Side-chain replacements in a minibinder against 8-oxo-dGTP diphosphatase

Our target was a bacterial 8-oxo-dGTP diphosphatase, an enzyme that breaks down an oxidized nucleotide.

Target sequence: MEPAVARNPIRVVAAVMARDGRILIARRRRGDHQESKWEFPGGKIEPGETPEESLRRELREEFAIEAEVEALLGMRAHDYGDRVIELAAYWVRVGAGDFALRAHDEIAWARPEEMSRFDFAPADLFIVERLRNQGVRRA

The 90-residue starting binder: QALAKLTPDEREFFREVQRDHPELAREIERRLREALRRRGSGDSLRAAIKRILHQAVMEVMRLNAEKRRAEEAAREARRTGLGRRRRRRQ

Here is the predicted structure of the unmutated complex.
Amino acid sequence: MEPAVARNPIRVVAAVMARDGRILIARRRRGDHQESKWEFPGGKIEPGETPEESLRRELREEFAIEAEVEALLGMRAHDYGDRVIELAAYWVRVGAGDFALRAHDEIAWARPEEMSRFDFAPADLFIVERLRNQGVRRA
Amino acid sequence: QALAKLTPDEREFFREVQRDHPELAREIERRLREALRRRGSGDSLRAAIKRILHQAVMEVMRLNAEKRRAEEAAREARRTGLGRRRRRRQ
Repeated sequence: MEPAVARNPIRVVAAVMARDGRILIARRRRGDHQESKWEFPGGKIEPGETPEESLRRELREEFAIEAEVEALLGMRAHDYGDRVIELAAYWVRVGAGDFALRAHDEIAWARPEEMSRFDFAPADLFIVERLRNQGVRRA
Repeated sequence: QALAKLTPDEREFFREVQRDHPELAREIERRLREALRRRGSGDSLRAAIKRILHQAVMEVMRLNAEKRRAEEAAREARRTGLGRRRRRRQ
């Protein structure tokens, strides 16, 4: 309805954290939506932030962890109809800090071949495909 | 040669940029070659590659948004043209 939605895609970063061949995935707490989807942790890029700064901030806020942002995994746009997500995914190495759930109600450490059992947000599906095709990088 | 210093994922991103934004890809490659020439190898080069590609991600997002806006404007103009044609027949 509003033309402004079409003009400004939401720019999002996501973290792919690997341990022993498993990747951290997380399910968001219910908000305005009736169901929660699984995702790779991250969030919106704020004005003036680099992708690294954004991911470090999001992981501190959501999990109380320190993280080292490594190489880009890939990026994709996803059109939900009412909004567009531009998502960039990065390999991340977890640093020091306690692991807390401040924005999610559940986490899992899943191998790529196990991920078909999880109901992922559509914008994140390309990451699952990349992981199946290219495997999990060791940190 | 500079492309050989990219991870497999980074190379795939670069191929996508070559396909979708060839002028940007030329600029990225130029910057990668300069970084390789100045740094040779090691952590300094890796950090430069990360910076170049992180900036490239932001530029791709900007270019994609511009493209999307242009496509939607064209669709809206087409719908408006169809609506105006119907009104003129009245």

The site centred on the target's nonpolar I45, P51, L72 and M75, bordered by charged residues including R11, R76, E86 and R130. The binder met it with helices 1 and 3. All structures here were computed, so every effect on binding is a prediction.

Each round made replacements in the incumbent, the best binder so far, and they were carried forward only if predicted binding improved.

Round 1. We began with V57->L, V60->M and R69->W in helix 3, and predicted affinity fell sharply. V57 had rested on target L72 and M75; leucine kept M75 but traded L72 for A88 and Y90. M60 still met target M75, W69 reached target A4, and binder R68 switched its salt bridge from target E86 to D79. The larger side chains may have shifted the helix.

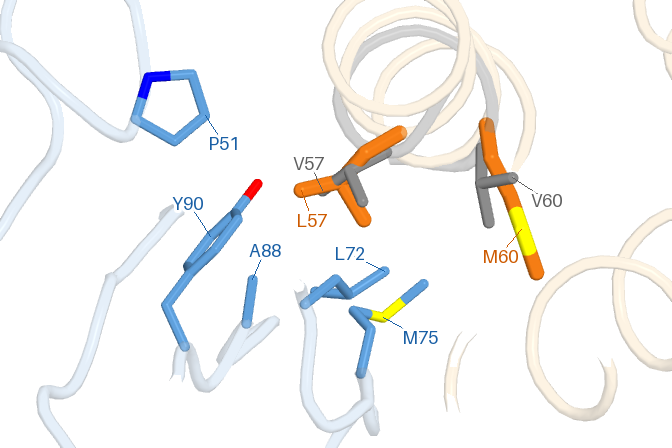
V57->L and V60->M near target L72, M75 and Y90, with old side chains gray, new ones orange and target residues blue. Here and below, any dashes link polar atoms that lie close in one sampled model; the text follows the consensus of the predictions, so the two can differ.

Round 2. For E10->A, F13->I and N64->S, the direction of predicted binding was steeply downward. In helix 1, E10 had lain against target A71, and F13 against L72 and M75, while N64 only grazed target E86. The variant could not be placed reliably. Removing an aromatic ring from a nonpolar patch was a plausible cause, though unproven.

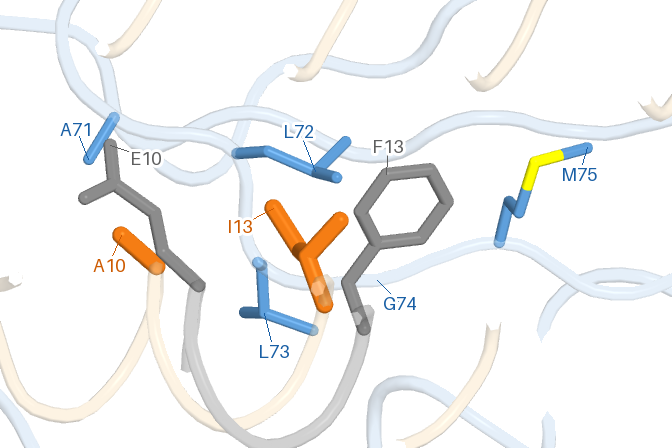
F13->I and E10->A near target A71, L72 and M75, with the variant laid onto the earlier design's pose.

Round 3. The D9->E, M61->F and R68->D variant showed much poorer predicted binding. In helix 1, the longer E9 kept target L73 but lost the hydrogen bond to W91. In helix 3, F61 gained a backbone hydrogen bond to target R11 but lost I45. R68 had formed a salt bridge with target E86; aspartate put a like charge there, and repulsion probably contributed.

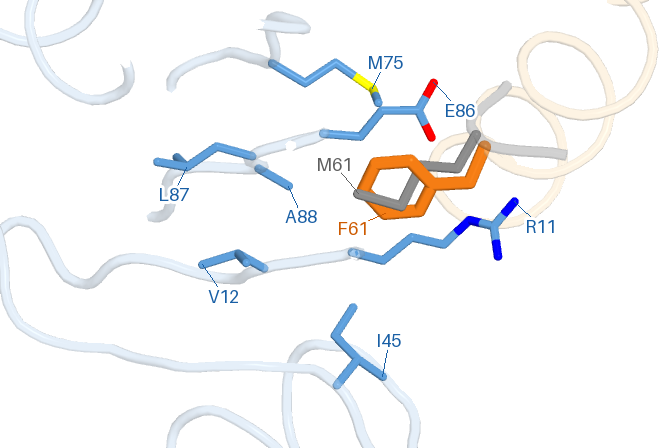
M61->F among target R11, I45, M75 and E86.

Round 4. According to the model, K50->I and E72->L in helix 3 left binding about the same, so the incumbent stayed. Isoleucine gave up lysine's hydrogen bond to the backbone of target V69, but kept E70 and added A71. L72 found target V5. Binder R68 also lost its salt bridge, so both polar links seemed dispensable when other packing was gained.

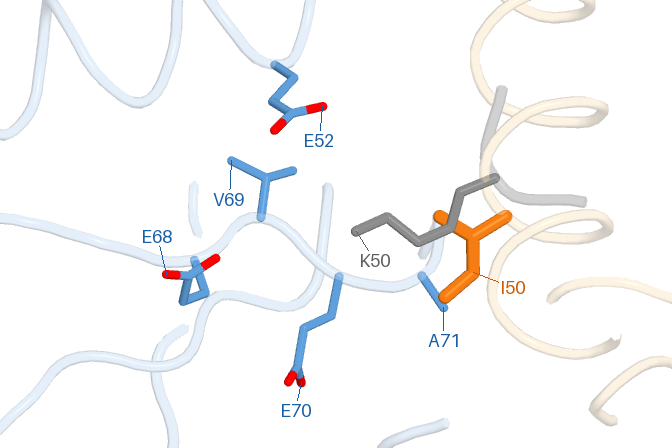
K50->I beside target V69, E70 and A71.

Round 5. E10->Y, E12->K and N64->S were predicted to weaken affinity greatly, and no dependable pose emerged. E10 had leaned on target A71, where tyrosine may have been too bulky. E12 had brushed target R130, where a positive lysine could be repelled. Serine at 64 recurred from round 2 and could not be excluded either.

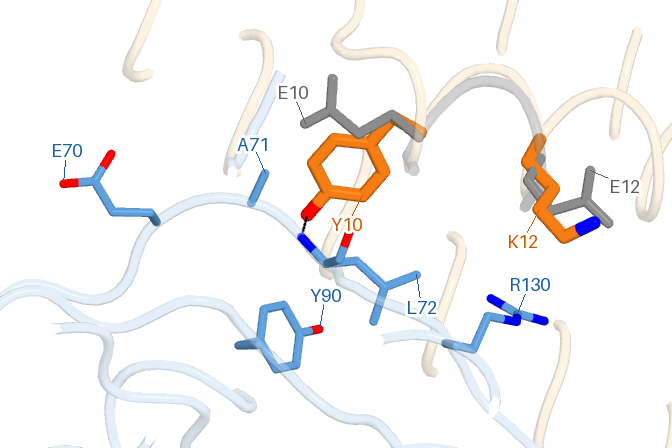
E10->Y and E12->K near target A71, L72 and R130.

Round 6. With D9->I and M61->Y, expected binding went far downward. Isoleucine could not make aspartate's hydrogen bond to target W91. M61 had nestled among target R11, I45, M75 and E86, where tyrosine's hydroxyl might have lacked room or a partner. Without a trustworthy pose, both explanations remained guesses.

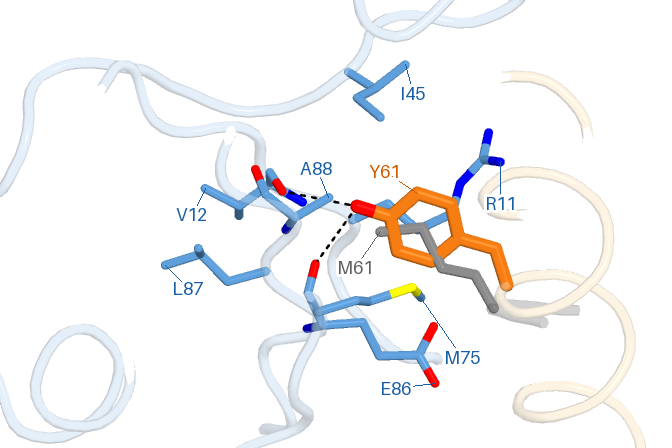
M61->Y among target R11, I45, M75 and E86.

Round 7. The F13->L and R68->G variant showed far poorer computed binding, and its placement was uncertain. Leucine offered less surface than the ring that had covered target L72 and M75. Glycine removed the side chain serving target V84 and E86, and may also have loosened helix 3.

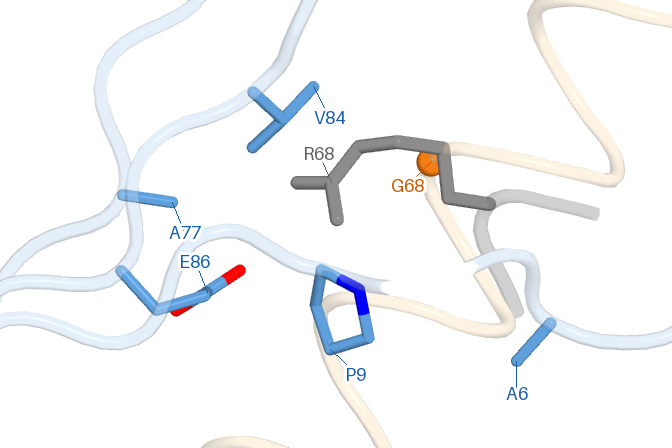
R68->G near target V84 and E86.

Round 8. In the model, E16->Y and R69->W decreased binding. From helix 1, E16 had made salt bridges with target R76 and R130, whereas tyrosine held no lasting contact. W69, like the arginine before it, only skimmed the target's N-terminal stretch. The lost charge pairing was therefore the likelier cause.

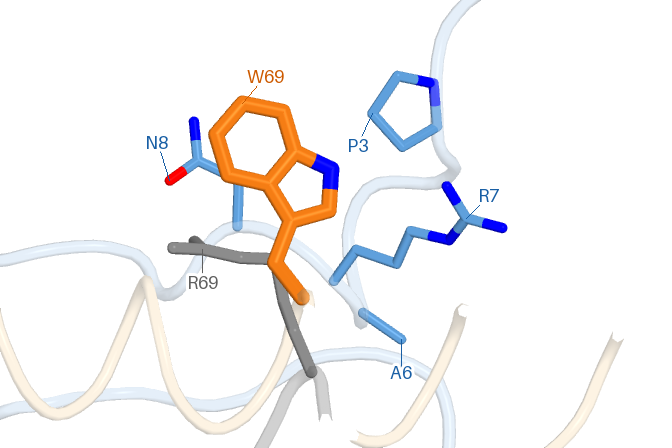
R69->W near target P3, A6, R7 and N8.

Round 9. V57->I, M58->Y and A65->V cut predicted affinity severely. All three enlarged helix 3 residues already touching the target: V57 at L72 and M75, M58 at I45 and P51, and A65 at P9. Crowding seemed a reasonable inference, but the modelled complex was too uncertain to show it.

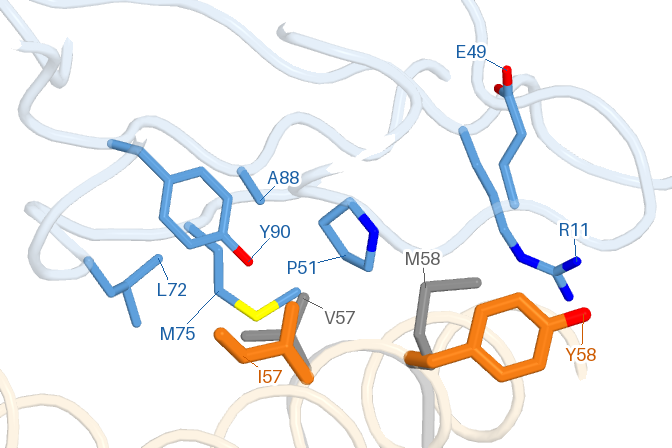
V57->I and M58->Y near target P51, L72 and M75.

Round 10. M58->Q with V60->W sent predicted binding a long way down. Polar glutamine kept target P51 but exchanged I45 for T50, and the large tryptophan met only target M75, as valine had. Binder A65 came away from target P9. Binder H54 gained hydrogen bonds to target E52 and E70, which apparently could not compensate for the disturbed packing.

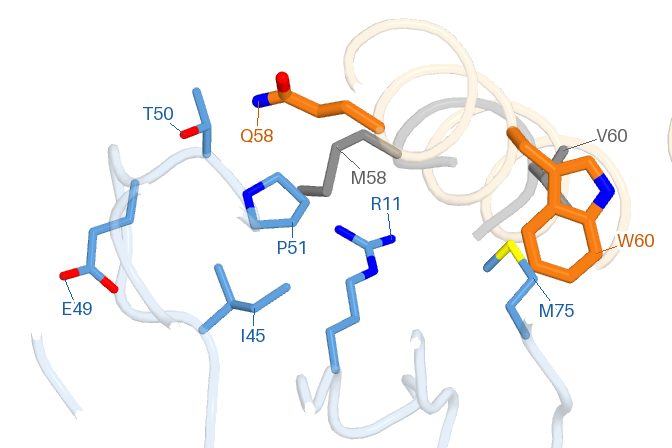
M58->Q and V60->W near target I45, T50, P51 and M75.

Round 11. The V57->K, N64->Y and R69->W variant showed much weaker predicted binding, with no convincing pose. Lysine brought a charge to where valine had met the nonpolar target L72 and M75, a likely penalty. The two new rings replaced residues at the fringe of the interface, and their share was unknown.

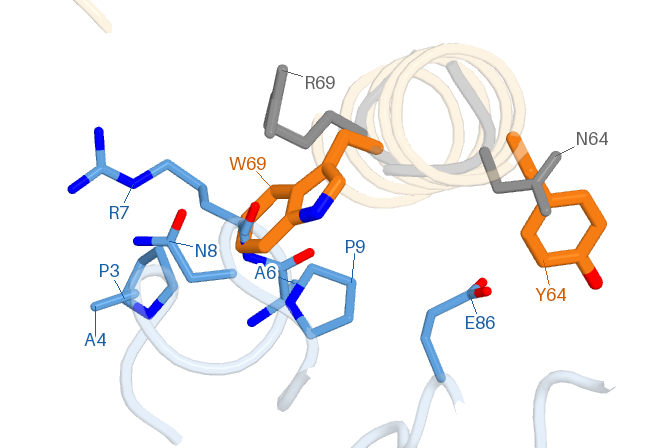
R69->W and N64->Y near target A6, R7 and E86, with the variant laid onto the earlier design's pose.

Round 12. According to the model, L24->Y, S44->A and M61->F increased binding, and this variant became the incumbent. Positions 24, in helix 2, and 44, in helix 3, had no sustained target contact before or after, though alanine may have steadied its helix. F61 kept methionine's partners, target R11, I45, M75 and E86, and added a backbone hydrogen bond to R11. Elsewhere some contacts were gained and others lapsed, including binder R68's salt bridge. The ring plausibly filled the site well, which suggested that round 3 had suffered from its other replacements.

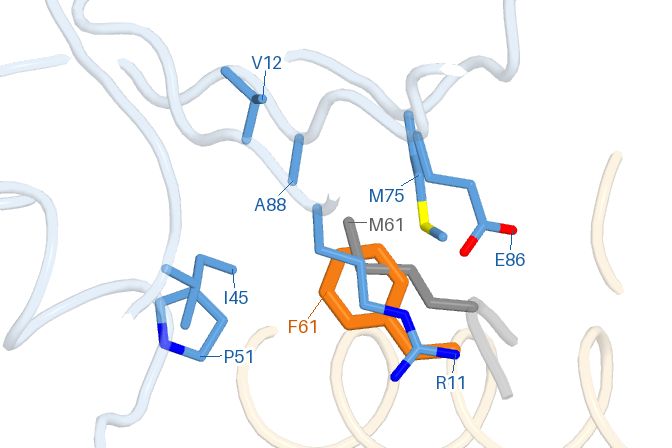
M61->F among target R11, I45, P51, M75 and E86.

Round 13. F13->W and H54->G improved predicted affinity, and both joined the incumbent. Tryptophan laid a broader ring on the same target L72 and M75. In helix 3, glycine surrendered histidine's hydrogen bonds to target E52 and the E70 backbone, and only grazed P51 and Y90. Yet binder V57 now reached target P51, M58 regained I45, and A65 regained P9. Removing histidine may have let the helix settle better, although the two replacements were never tested apart.

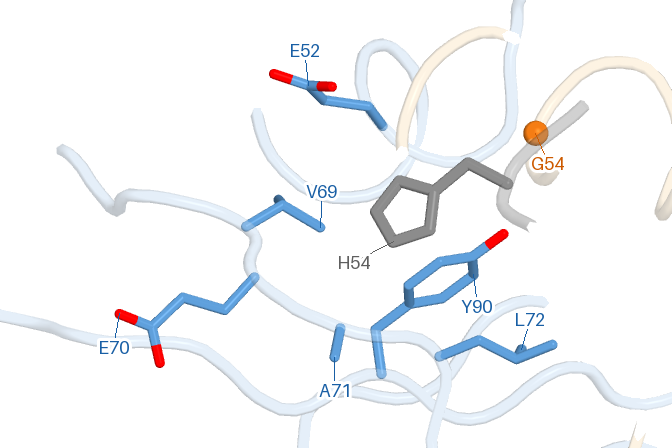
H54->G near target E52, E70 and Y90.

Round 14. For R46->K, V57->I and E76->R, all in helix 3, the predicted direction was downward. K46 lost arginine's faint touch on target A71, and R76 merely brushed target E2 and A4. More centrally, isoleucine kept target L72 but exchanged P51 for M75, perhaps because its extra carbon fitted less comfortably.

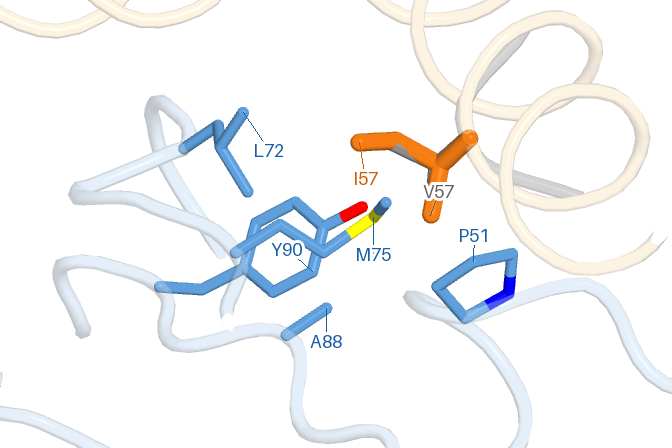
V57->I among target P51, L72 and M75.

Round 15. The V57->I and E72->K variant showed poorer modelled binding. Isoleucine again lost target P51, and binder W13 slipped off target M75. In the incumbent, binder E72 had formed a salt bridge with target R7; lysine reversed the charge and forfeited it. Either change could have accounted for the decline.

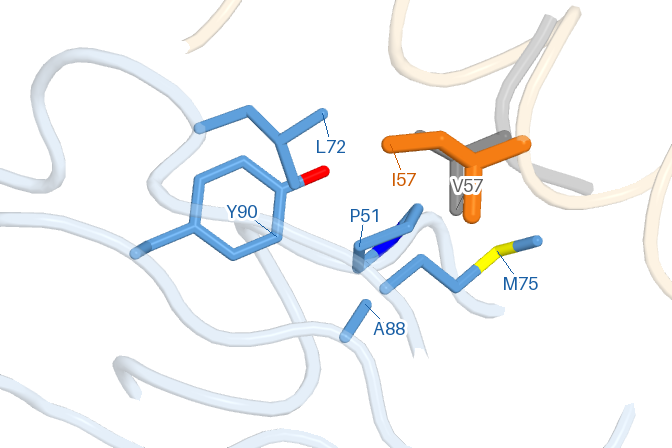
V57->I near target P51, L72, M75 and Y90.

Round 16. The model had D9->E and E72->D decreasing binding. The shorter D72 preserved the salt bridge to target R7. The longer E9 stayed on target L73 but lost both the hydrogen bond to W91 and the incumbent's salt bridge from this position to R130, although binder E16 picked up R130. As in round 3, aspartate's shorter reach seemed the better match.

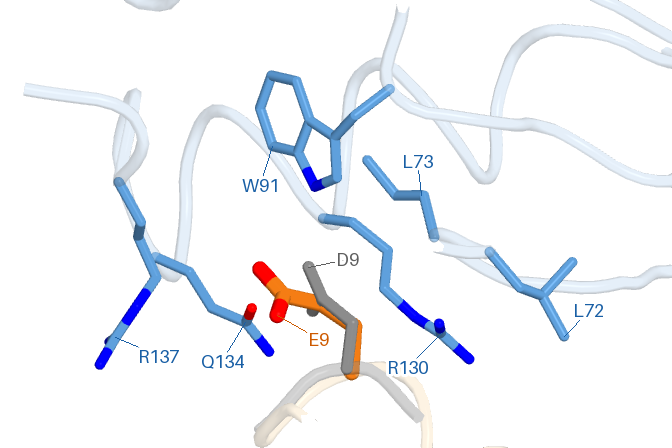
D9->E near target L73, W91 and R130.

The best design overall came from round 13, carrying F13->W, L24->Y, S44->A, H54->G and M61->F. It had a confidently modelled interface and was predicted to bind better than the start.

Its sequence: QALAKLTPDEREWFREVQRDHPEYAREIERRLREALRRRGSGDALRAAIKRILGQAVMEVFRLNAEKRRAEEAAREARRTGLGRRRRRRQ

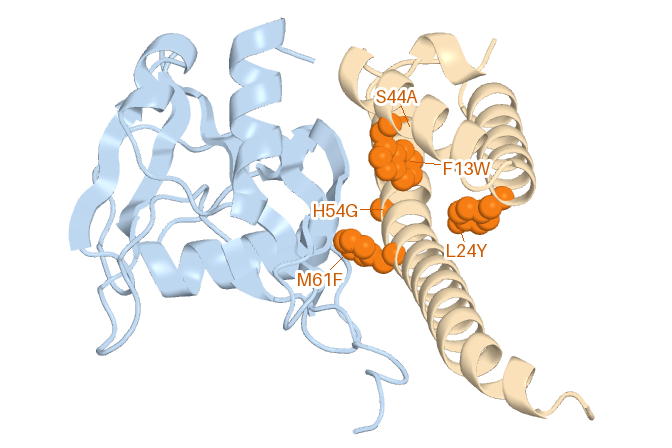
The whole final complex, with the target pale blue, the binder pale orange and side chains differing from the start as orange spheres.

So what did this target want? Since replacements always came in groups, each preference is an inference. The predictions favored a nonpolar centre: a large aromatic at binder 13 over target L72 and M75, phenylalanine at 61 among target R11, I45 and M75, and methionine at 58 against target I45 and P51. Beside these they favored compact residues, with valine at 57 and 60, alanine at 65 and, alongside W13, glycine at 54.

Around the rim, they favored matched charges: aspartate at 9 for target W91 and R130, glutamate at 16 for target R76, arginine at 68 near target E86, and glutamate at 72 for target R7. They argued against shrinking the ring at 13, enlarging 57 or 60, lengthening the acid at 9, putting a charge into the nonpolar centre, or facing a charged target residue with its own sign.